Q: The target is a secreted protein from Streptomyces, or possibly one domain of it: MTLRMRIATVVGAVAAATMLTVTSASAVAIEDDLATSTTDPGNDTICTSTGSWSQACFYANGDWFGVKDDFKDDLSAVVAWEVVDASGRVVRAGNIWNNAGSDAGWRFKNKNFPEGDFISFRACRGSYPRLHIQDGSCGAERSAYV

The starting design is a 74-residue minibinder: MIEEMKKMFEELSELAAKDDDDEVFKRLSDLFFEIKNALSENPDDEEIQELFDRIIELRYKFLKKRREEMRRRQ

The predicted pose of the binder on its target:
């Protein structure tokens, strides 16, 4: 029982690893997240905003985003972000939404980015139910190393 | 909407092959954001996903230059 099972397991693992090499077809999906944490990640932050409508901050310690809705309406605040590797290729891209309204203050979301990568982000506004960022709503781009 | 993004992609692909120009990079980045927004709205659309993959491949050398510039400022 034990001898044959060990050999078969090793062969199976090698075959599975071979089937996972899809680097040339590595599609970058859009990571749409809702920021729900109310715990401030701390210091060492870089922030941006769009008009008087939304703010976004990146907290390098722990890879947190903060998003705040500053305008009372039916729209949500959102941070649009992308992660760039050493070769210059976008390897992850996403949006983090705060749909709690302007009275709720900041909401935070932890991401887990590879150390040494480059993050770029903008504060925007849009519709969370539709996952649609309103045209022309994004403010100044900010960038940081992770 | 997808057809307009495809037209812009083909135009920018030709320009990017000729020049490593900051204006070309700006236009590539504007298109990247437009495609990203469309893909967020339509995450299962294979045609938009393919266009997003292609714009990533078109931008990478320009984006590498931008990343190096930001390192010098920080």
């Amino acid at each position: 029982m034990t001898l044959r099972m060990r050999i078969a397991t090793v062969v199976g693992a090698v075959a599975a690893a071979t089937m996972l090499t899809v680097t040339s077809a590595s599609a970058v999906a859009i990571e749409d997240d809702l920021a729900t944490s109310t715990t401030d990640p701390g210091n060492d932050t870089i922030c941006t905003s769009t008009g008087s409508w939304s703010q976004a901050c990146f907290y390098a310690n722990g890879d947190w985003f903060g998003v705040k809705d500053d305008f009372k309406d039916d729209l949500s605040a959102v941070v649009a972000w992308e992660v760039v590797d050493a070769s210059g290729r976008v390897v992850r891209a996403g949006n983090i939404w705060n749909n709690a309204g302007s009275d709720a203050g900041w909401r935070f979301k932890n991401k887990n980015f590879p150390e040494g990568d480059f993050i770029s982000f903008r504060a925007c506004r849009g519709s969370y139910p539709r996952l649609h960022i309103q045209d022309g709503s994004c403010g100044a781009e900010r960038s940081a190393y992770v | 909407m997808i057809e307009e993004m495809k037209k812009m992609f083909e135009e920018l692909s030709e320009l990017a092959a000729k020049d490593d120009d900051d204006e070309v990079f700006k236009r590539l980045s504007d298109l990247f954001f437009e495609i990203k927004n469309a893909l967020s709205e339509n995450p299962d659309d294979e045609e938009i996903q393919e266009l997003f993959d292609r714009i990533i491949e078109l931008r990478y050398k320009f984006l590498k230059k931008r990343r190096e510039e930001m390192r010098r400022r920080q």

Where do they meet?

A: The binder's second and third helices lie against the target's strands and two loop stretches, Ala27 to Ile30 and Asp85 to Val90. All structures and binding effects here are computed estimates, with no experimental test behind them. Residues belong to the binder unless identified as the target's.

Q: What verdict would you give the first round, Gln49 to Arg with Glu57 to Gln?

A: Unfavourable; predicted binding falls steeply. In the third helix, Gln49 hydrogen-bonds to the backbone of target Val28, and Glu57 forms a salt bridge with target Arg89. The variant cannot be placed reliably. Losing the charge pair may matter, but neither replacement is tested alone. The start remains the parent sequence, the best design so far.

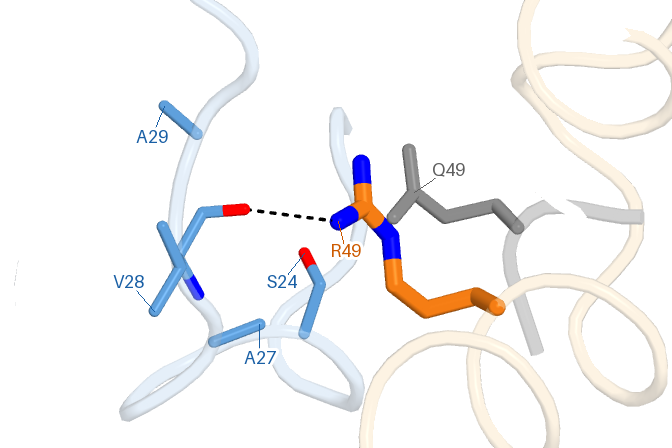
Gln49 to Arg near target Ala27 and Val28, with the old side chain gray, the new one orange and target residues blue. Throughout, dashed lines are the polar contacts of just the one model drawn; the text goes by what most predictions agree on, which may be fewer bonds.

Q: What is the predicted consequence of Glu41 to Gln with Gln49 to Arg?

A: Improvement. In the second helix, Gln41 gives up glutamate's hydrogen bond to target His132 and rests against target Leu131 and His132. Arg49 keeps the backbone bond to target Val28. Since arginine is tolerated here, suspicion for the previous round falls on Glu57 to Gln. Both replacements enter the parent sequence.

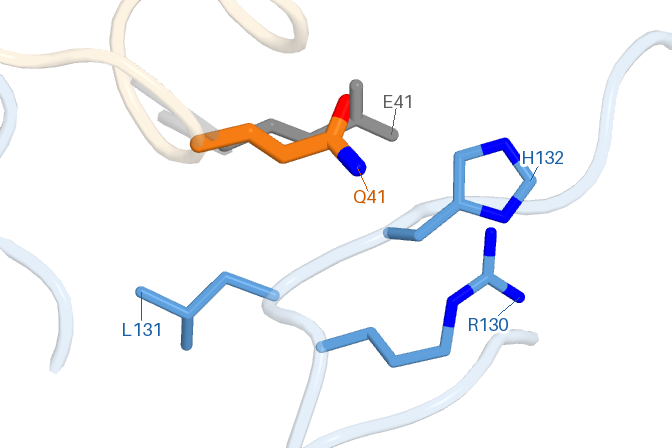
Glu41 to Gln beside target Arg130, Leu131 and His132.

Q: How does Phe33 to Lys with Tyr60 to Ile compare with the parent sequence?

A: It is predicted to underperform badly. Phe33 lies against target Ala80 and Arg122, and Tyr60 against target Gly88 and Arg89. No dependable arrangement emerges for the variant. Exchanging an aromatic ring for a positive charge near an arginine is a plausible cost.

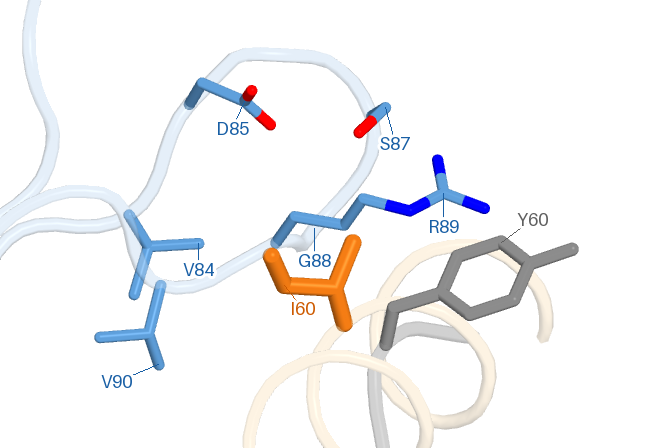
Tyr60 to Ile near target Gly88 and Arg89, with the variant overlaid on the earlier pose.

Q: What consequence does Arg49 to Asn with Leu63 to Phe have?

A: Modelled binding becomes much weaker. Asn49 hydrogen-bonds to target Arg6 instead of Val28. Leu63 fits against target Val84 and Gly88; phenylalanine also reaches target Glu82, Val90 and Phe118, but Phe32 loses target Val90 and Lys64 loses target Ser87. The larger ring may crowd its neighbours.

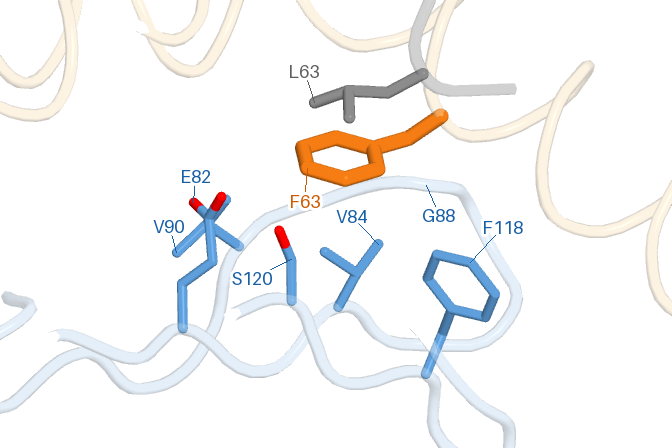
Leu63 to Phe among target Glu82, Val84, Val90 and Phe118.

Q: How would you rate Ser40 to Ile with Tyr60 to Arg?

A: Neutral, by prediction. Ile40 trades serine's hydrogen bonds with target Asp32 and Asn95 for nonpolar contact with target Ile30. Arg60 keeps tyrosine's loop contacts and adds a hydrogen bond to target Ser87. Gains and losses may cancel, and neither replacement is kept.

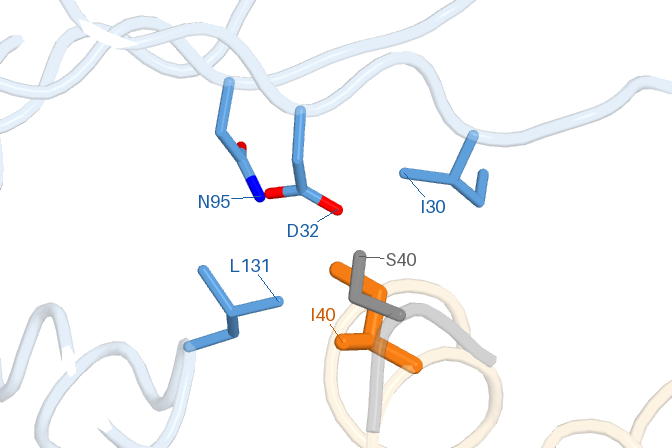
Ser40 to Ile near target Ile30, Asp32 and Asn95.

Q: What is Tyr60 to Ala with Arg66 to Phe likely to do to binding?

A: The predictions say enhance it. Ala60 still meets target Gly88 and Arg89, so the tyrosine ring seems dispensable. Further along the third helix, Arg66 only grazes target Phe118, whereas Phe66 settles against it. That aromatic pairing may explain the gain, though the replacements are not separated. Both carry forward.

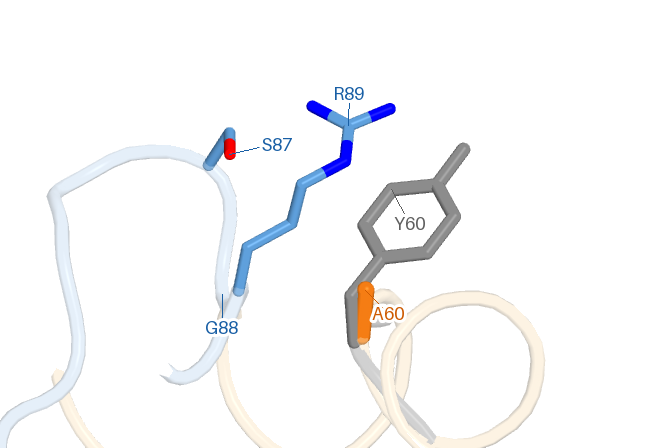
Tyr60 to Ala beside target Ser87, Gly88 and Arg89.

Q: What is your verdict on Asp19 to Tyr with Leu63 to Ala?

A: Unfavourable; computed binding drops sharply. Position 19, in a loop, has no lasting target contact either way. Ala63 no longer reaches target Val84, and Arg67 loses its hydrogen bond to that residue's backbone. Leucine's bulk probably helps seat this part of the helix.

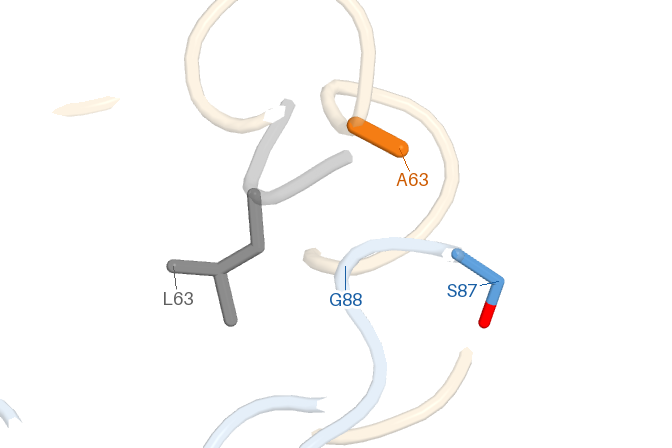
Leu63 to Ala near target Ser87 and Gly88, with the old binder overlaid on the new pose.

Q: What change is predicted for Phe33 to Trp with Gln41 to Phe?

A: None. Phe33 touches target Ile133 and Cys138 in the current parent sequence, while tryptophan lies across target Ala80, Trp81, Glu82 and Arg122. Phe41 meets target Arg130 and His132 but loses glutamine's hydrogen bond to the histidine. Both rings appear tolerated, but neither is adopted.

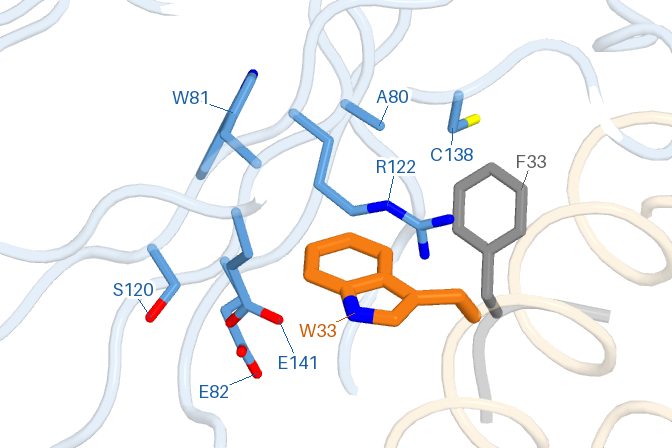
Phe33 to Trp near target Ala80, Trp81, Glu82 and Arg122.

Q: How does Asn37 to Tyr with Ile56 to Val measure up to the parent sequence?

A: It is expected to fall far short. Tyr37 touches target His132 but loses asparagine's hydrogen bond to the backbone of target Ile133. The shorter Val56 loses isoleucine's contacts with target Arg89 and Val90. The whole binder shifts, so either replacement could be responsible.

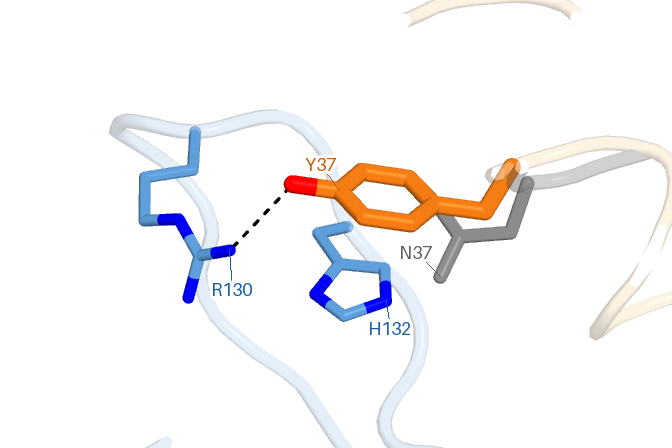
Asn37 to Tyr near target Arg130 and His132, with the old binder overlaid on the new pose.

Q: What happens with Phe52 to Leu and Arg59 to Leu?

A: Predicted binding becomes far weaker. Phe52 covers target Val28 and Ile30, and Arg59 forms a salt bridge with target Glu82. The variant's placement is uncertain, but less hydrophobic coverage and a missing charge could both hurt.

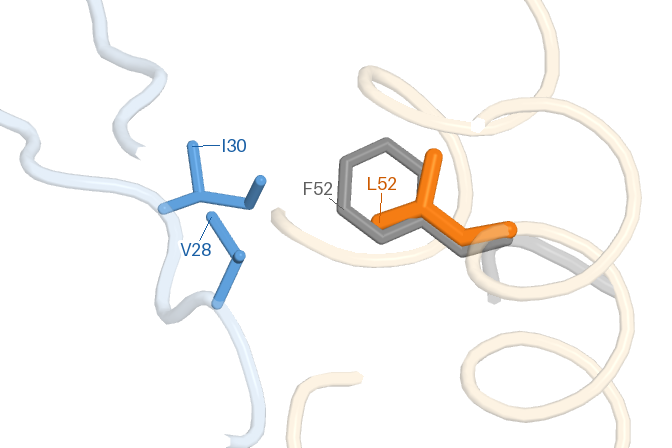
Phe52 to Leu beside target Val28 and Ile30, with the variant overlaid on the earlier pose.

Q: How do you rate Phe32 to Tyr with Glu68 to Arg?

A: Very harmful, according to the predictions. Phe32 rests on target Glu82 and Val90; tyrosine instead hydrogen-bonds to that glutamate, and nearby Lys36 loses contacts. Position 68 only brushes target Tyr145 either way. The added hydroxyl may disturb a close fit, despite finding a partner.

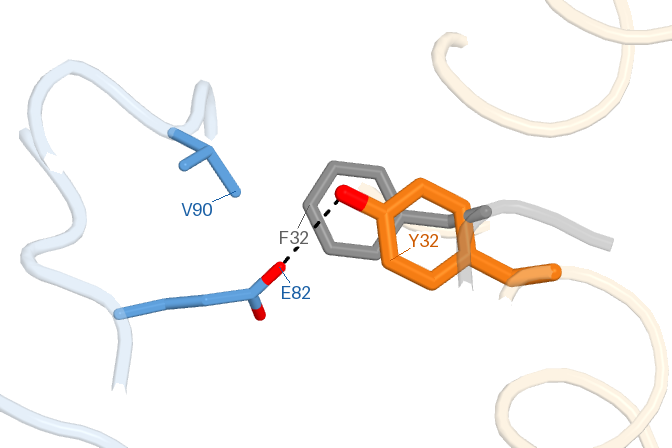
Phe32 to Tyr beside target Glu82 and Val90.

Q: What is Glu57 to Asn with Lys64 to Glu likely to do?

A: It is expected to diminish binding greatly. Asn57 loses the salt bridge to target Arg89, and Glu64 loses lysine's contact with target Ser87. This echoes the first round, which also removes the charge at 57, although Glu64 may contribute.

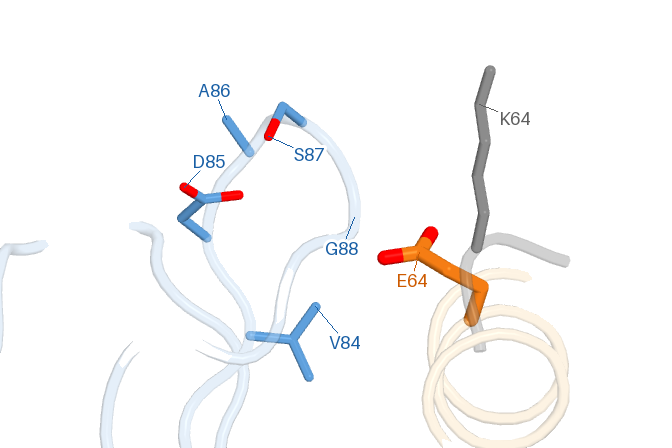
Lys64 to Glu near target Asp85, Ser87 and Gly88.

Q: What verdict does Glu57 to Ser with Arg59 to Lys get?

A: Unfavourable; modelled binding goes down a long way. The original residues pair with target Arg89 and Glu82 respectively, and the variant finds no trustworthy placement. Serine removes one charge, while lysine keeps the other with a different reach, so this round cannot show whether lysine alone would serve.

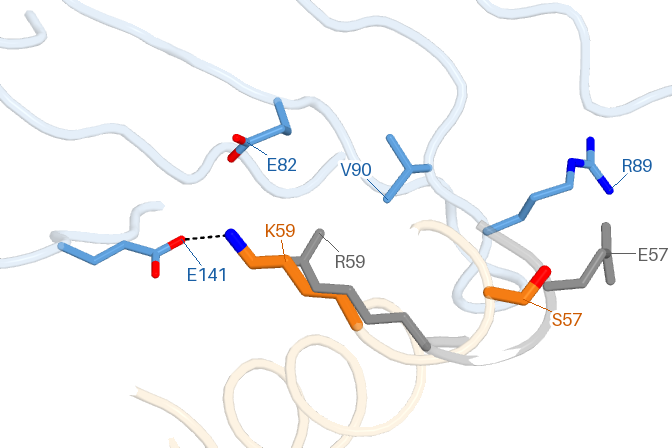
Arg59 to Lys and Glu57 to Ser near target Glu82 and Arg89.

Q: Briefly, what is predicted for Ser40 to Tyr, Lys64 to Asp and Phe66 to Ser?

A: Steep decline. Ser40 hydrogen-bonds to target Asp32 and Asn95, Lys64 meets target Ser87, and Phe66 meets target Phe118. Added bulk, a reversed charge and a lost ring arrive together, and the resulting structure is too uncertain to tell their effects apart.

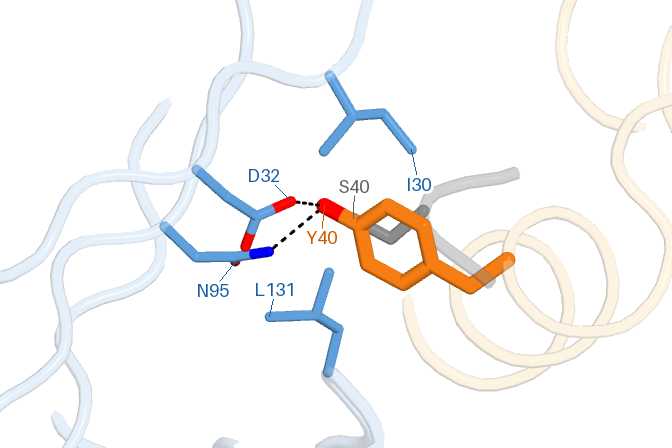
Ser40 to Tyr near target Ile30, Asp32 and Asn95.

Q: How would you evaluate Lys36 to Ala, Met70 to Phe and Arg73 to Asn together?

A: They are predicted to outperform the parent sequence. Met70 touches only target Phe118, while Phe70 also spreads over target Ser143, Ala144 and Tyr145. Ala36 gives up lysine's hydrogen bonds to target Trp81, Gly94 and Asn95, but Phe33 gains contact with target Trp81 and Glu82. Position 73 has no steady partner either way. Broader aromatic packing may outweigh the lost bonds, though credit cannot be divided. All three carry forward.

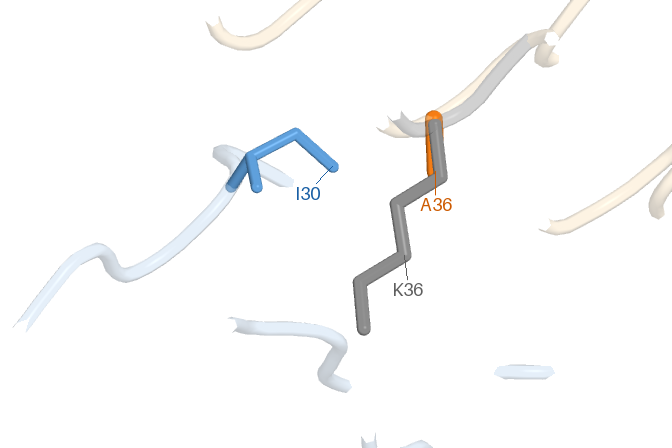
Lys36 to Ala near target Ile30, with the old binder overlaid on the new pose.

Q: What consequence follows from Gln41 to His with Leu63 to Tyr?

A: Computed binding becomes much weaker. His41 keeps target His132 but loses target Leu131. Tyr63 reaches beyond leucine's contacts and hydrogen-bonds to target Glu82 and Ser120, yet Phe33 loses target Trp81 and Glu82. As with phenylalanine, a ring at 63 seems to gain contacts at the second helix's expense.

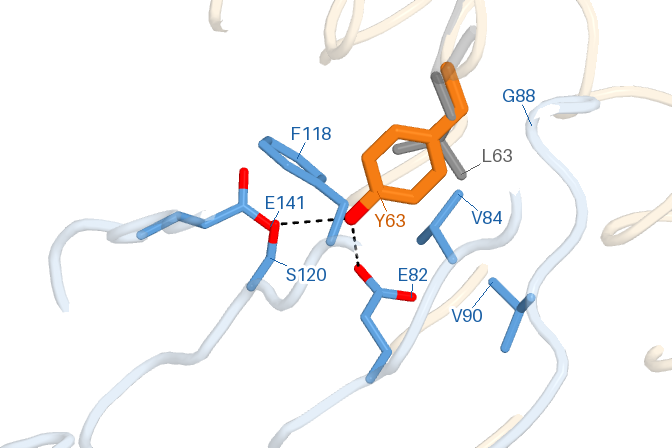
Leu63 to Tyr among target Glu82, Val84, Phe118 and Ser120.

Q: What rating would you give Phe32 to Val with Ala60 to Asp?

A: Strongly harmful, by prediction. Phe32 contacts target Glu82 and Val90, and Ala60 sits against target Gly88. The variant has no reliable position on the target. Valine may be too short, and aspartate may bring a charge too close to the loop backbone.

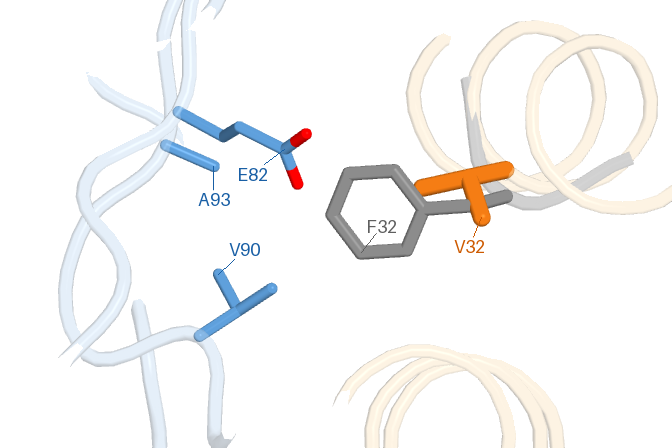
Phe32 to Val near target Glu82 and Val90, with the variant overlaid on the earlier pose.

Q: What is Asp44 to Gly with Glu57 to Asp likely to do?

A: Likely nothing; predicted binding is about the same. Position 44, in a loop, makes no sustained target contact in either form. Asp57 preserves the salt bridge to target Arg89, suggesting that charge matters more than length here. The parent sequence stays unchanged.

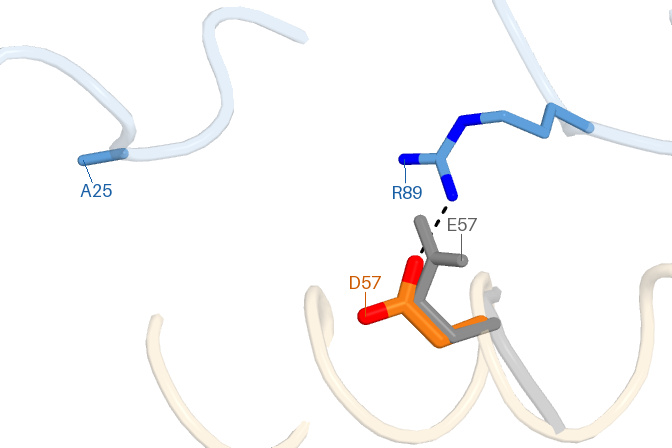
Glu57 to Asp with target Ala25 and Arg89.

Q: What is the verdict on Lys18 to Gly, Asn37 to Tyr and Arg49 to Tyr?

A: Unfavourable; expected binding falls sharply. Asn37 hydrogen-bonds to the target backbone at Leu131 and Ile133, and Arg49 does so at Val28. The variant cannot be positioned with confidence. The tyrosines may disrupt those bonds, and although Lys18 has no regular target contact, glycine could loosen the first helix.

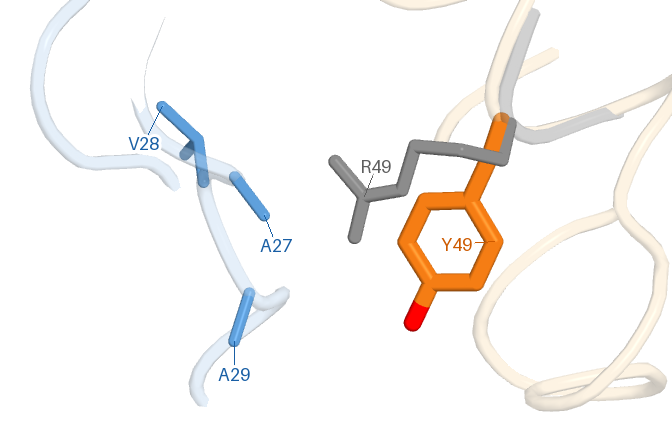
Arg49 to Tyr near target Ala27, Val28 and Ala29, with the variant overlaid on the earlier pose.

Q: Which design comes out best overall?

A: The one from round fifteen: MIEEMKKMFEELSELAAKDDDDEVFKRLSDLFFEIANALSQNPDDEEIRELFDRIIELRAKFLKKFREEFRRNQ

It carries Glu41 to Gln, Gln49 to Arg, Tyr60 to Ala, Arg66 to Phe, Lys36 to Ala, Met70 to Phe and Arg73 to Asn. It is predicted to bind far better than the start, with a confidently modelled interface.

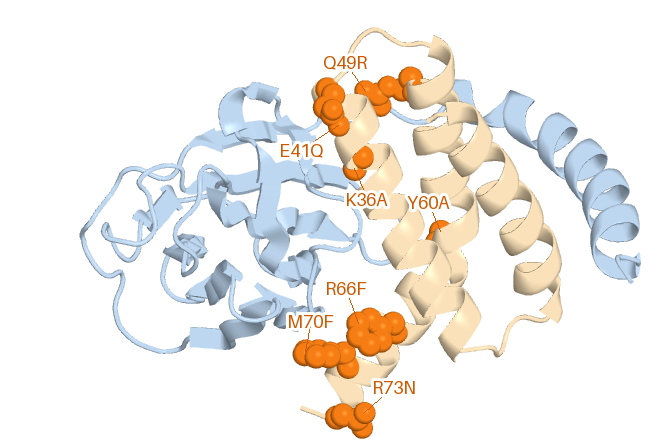
The final complex, with the target pale blue, the binder pale orange and side chains that differ from the start as orange spheres.

Q: What does this target want from a binder?

A: The predictions favour aromatic side chains at 66 and 70, over the target patch around Phe118 and Tyr145. They also favour keeping Phe32 and Ile56 against target Val90, an aromatic ring at 33, Phe52 against target Val28 and Ile30, and a medium-sized leucine at 63 against target Val84. Alanine suffices at 36 and 60.

Among polar contacts, they favour an acid at 57 for target Arg89, Arg59 for target Glu82, and hydrogen bonds to the target backbone from Asn37 and Arg49. Arg67 also grips the target backbone, though it is never varied.

Because replacements come in groups, these preferences are inferences. The predictions argue against neutralising 57, putting alanine or a ring at 63, shrinking Phe32 or giving it a hydroxyl, and placing tyrosine at 37. Above all, they discourage adding contacts at one position when doing so unseats the rest of the interface.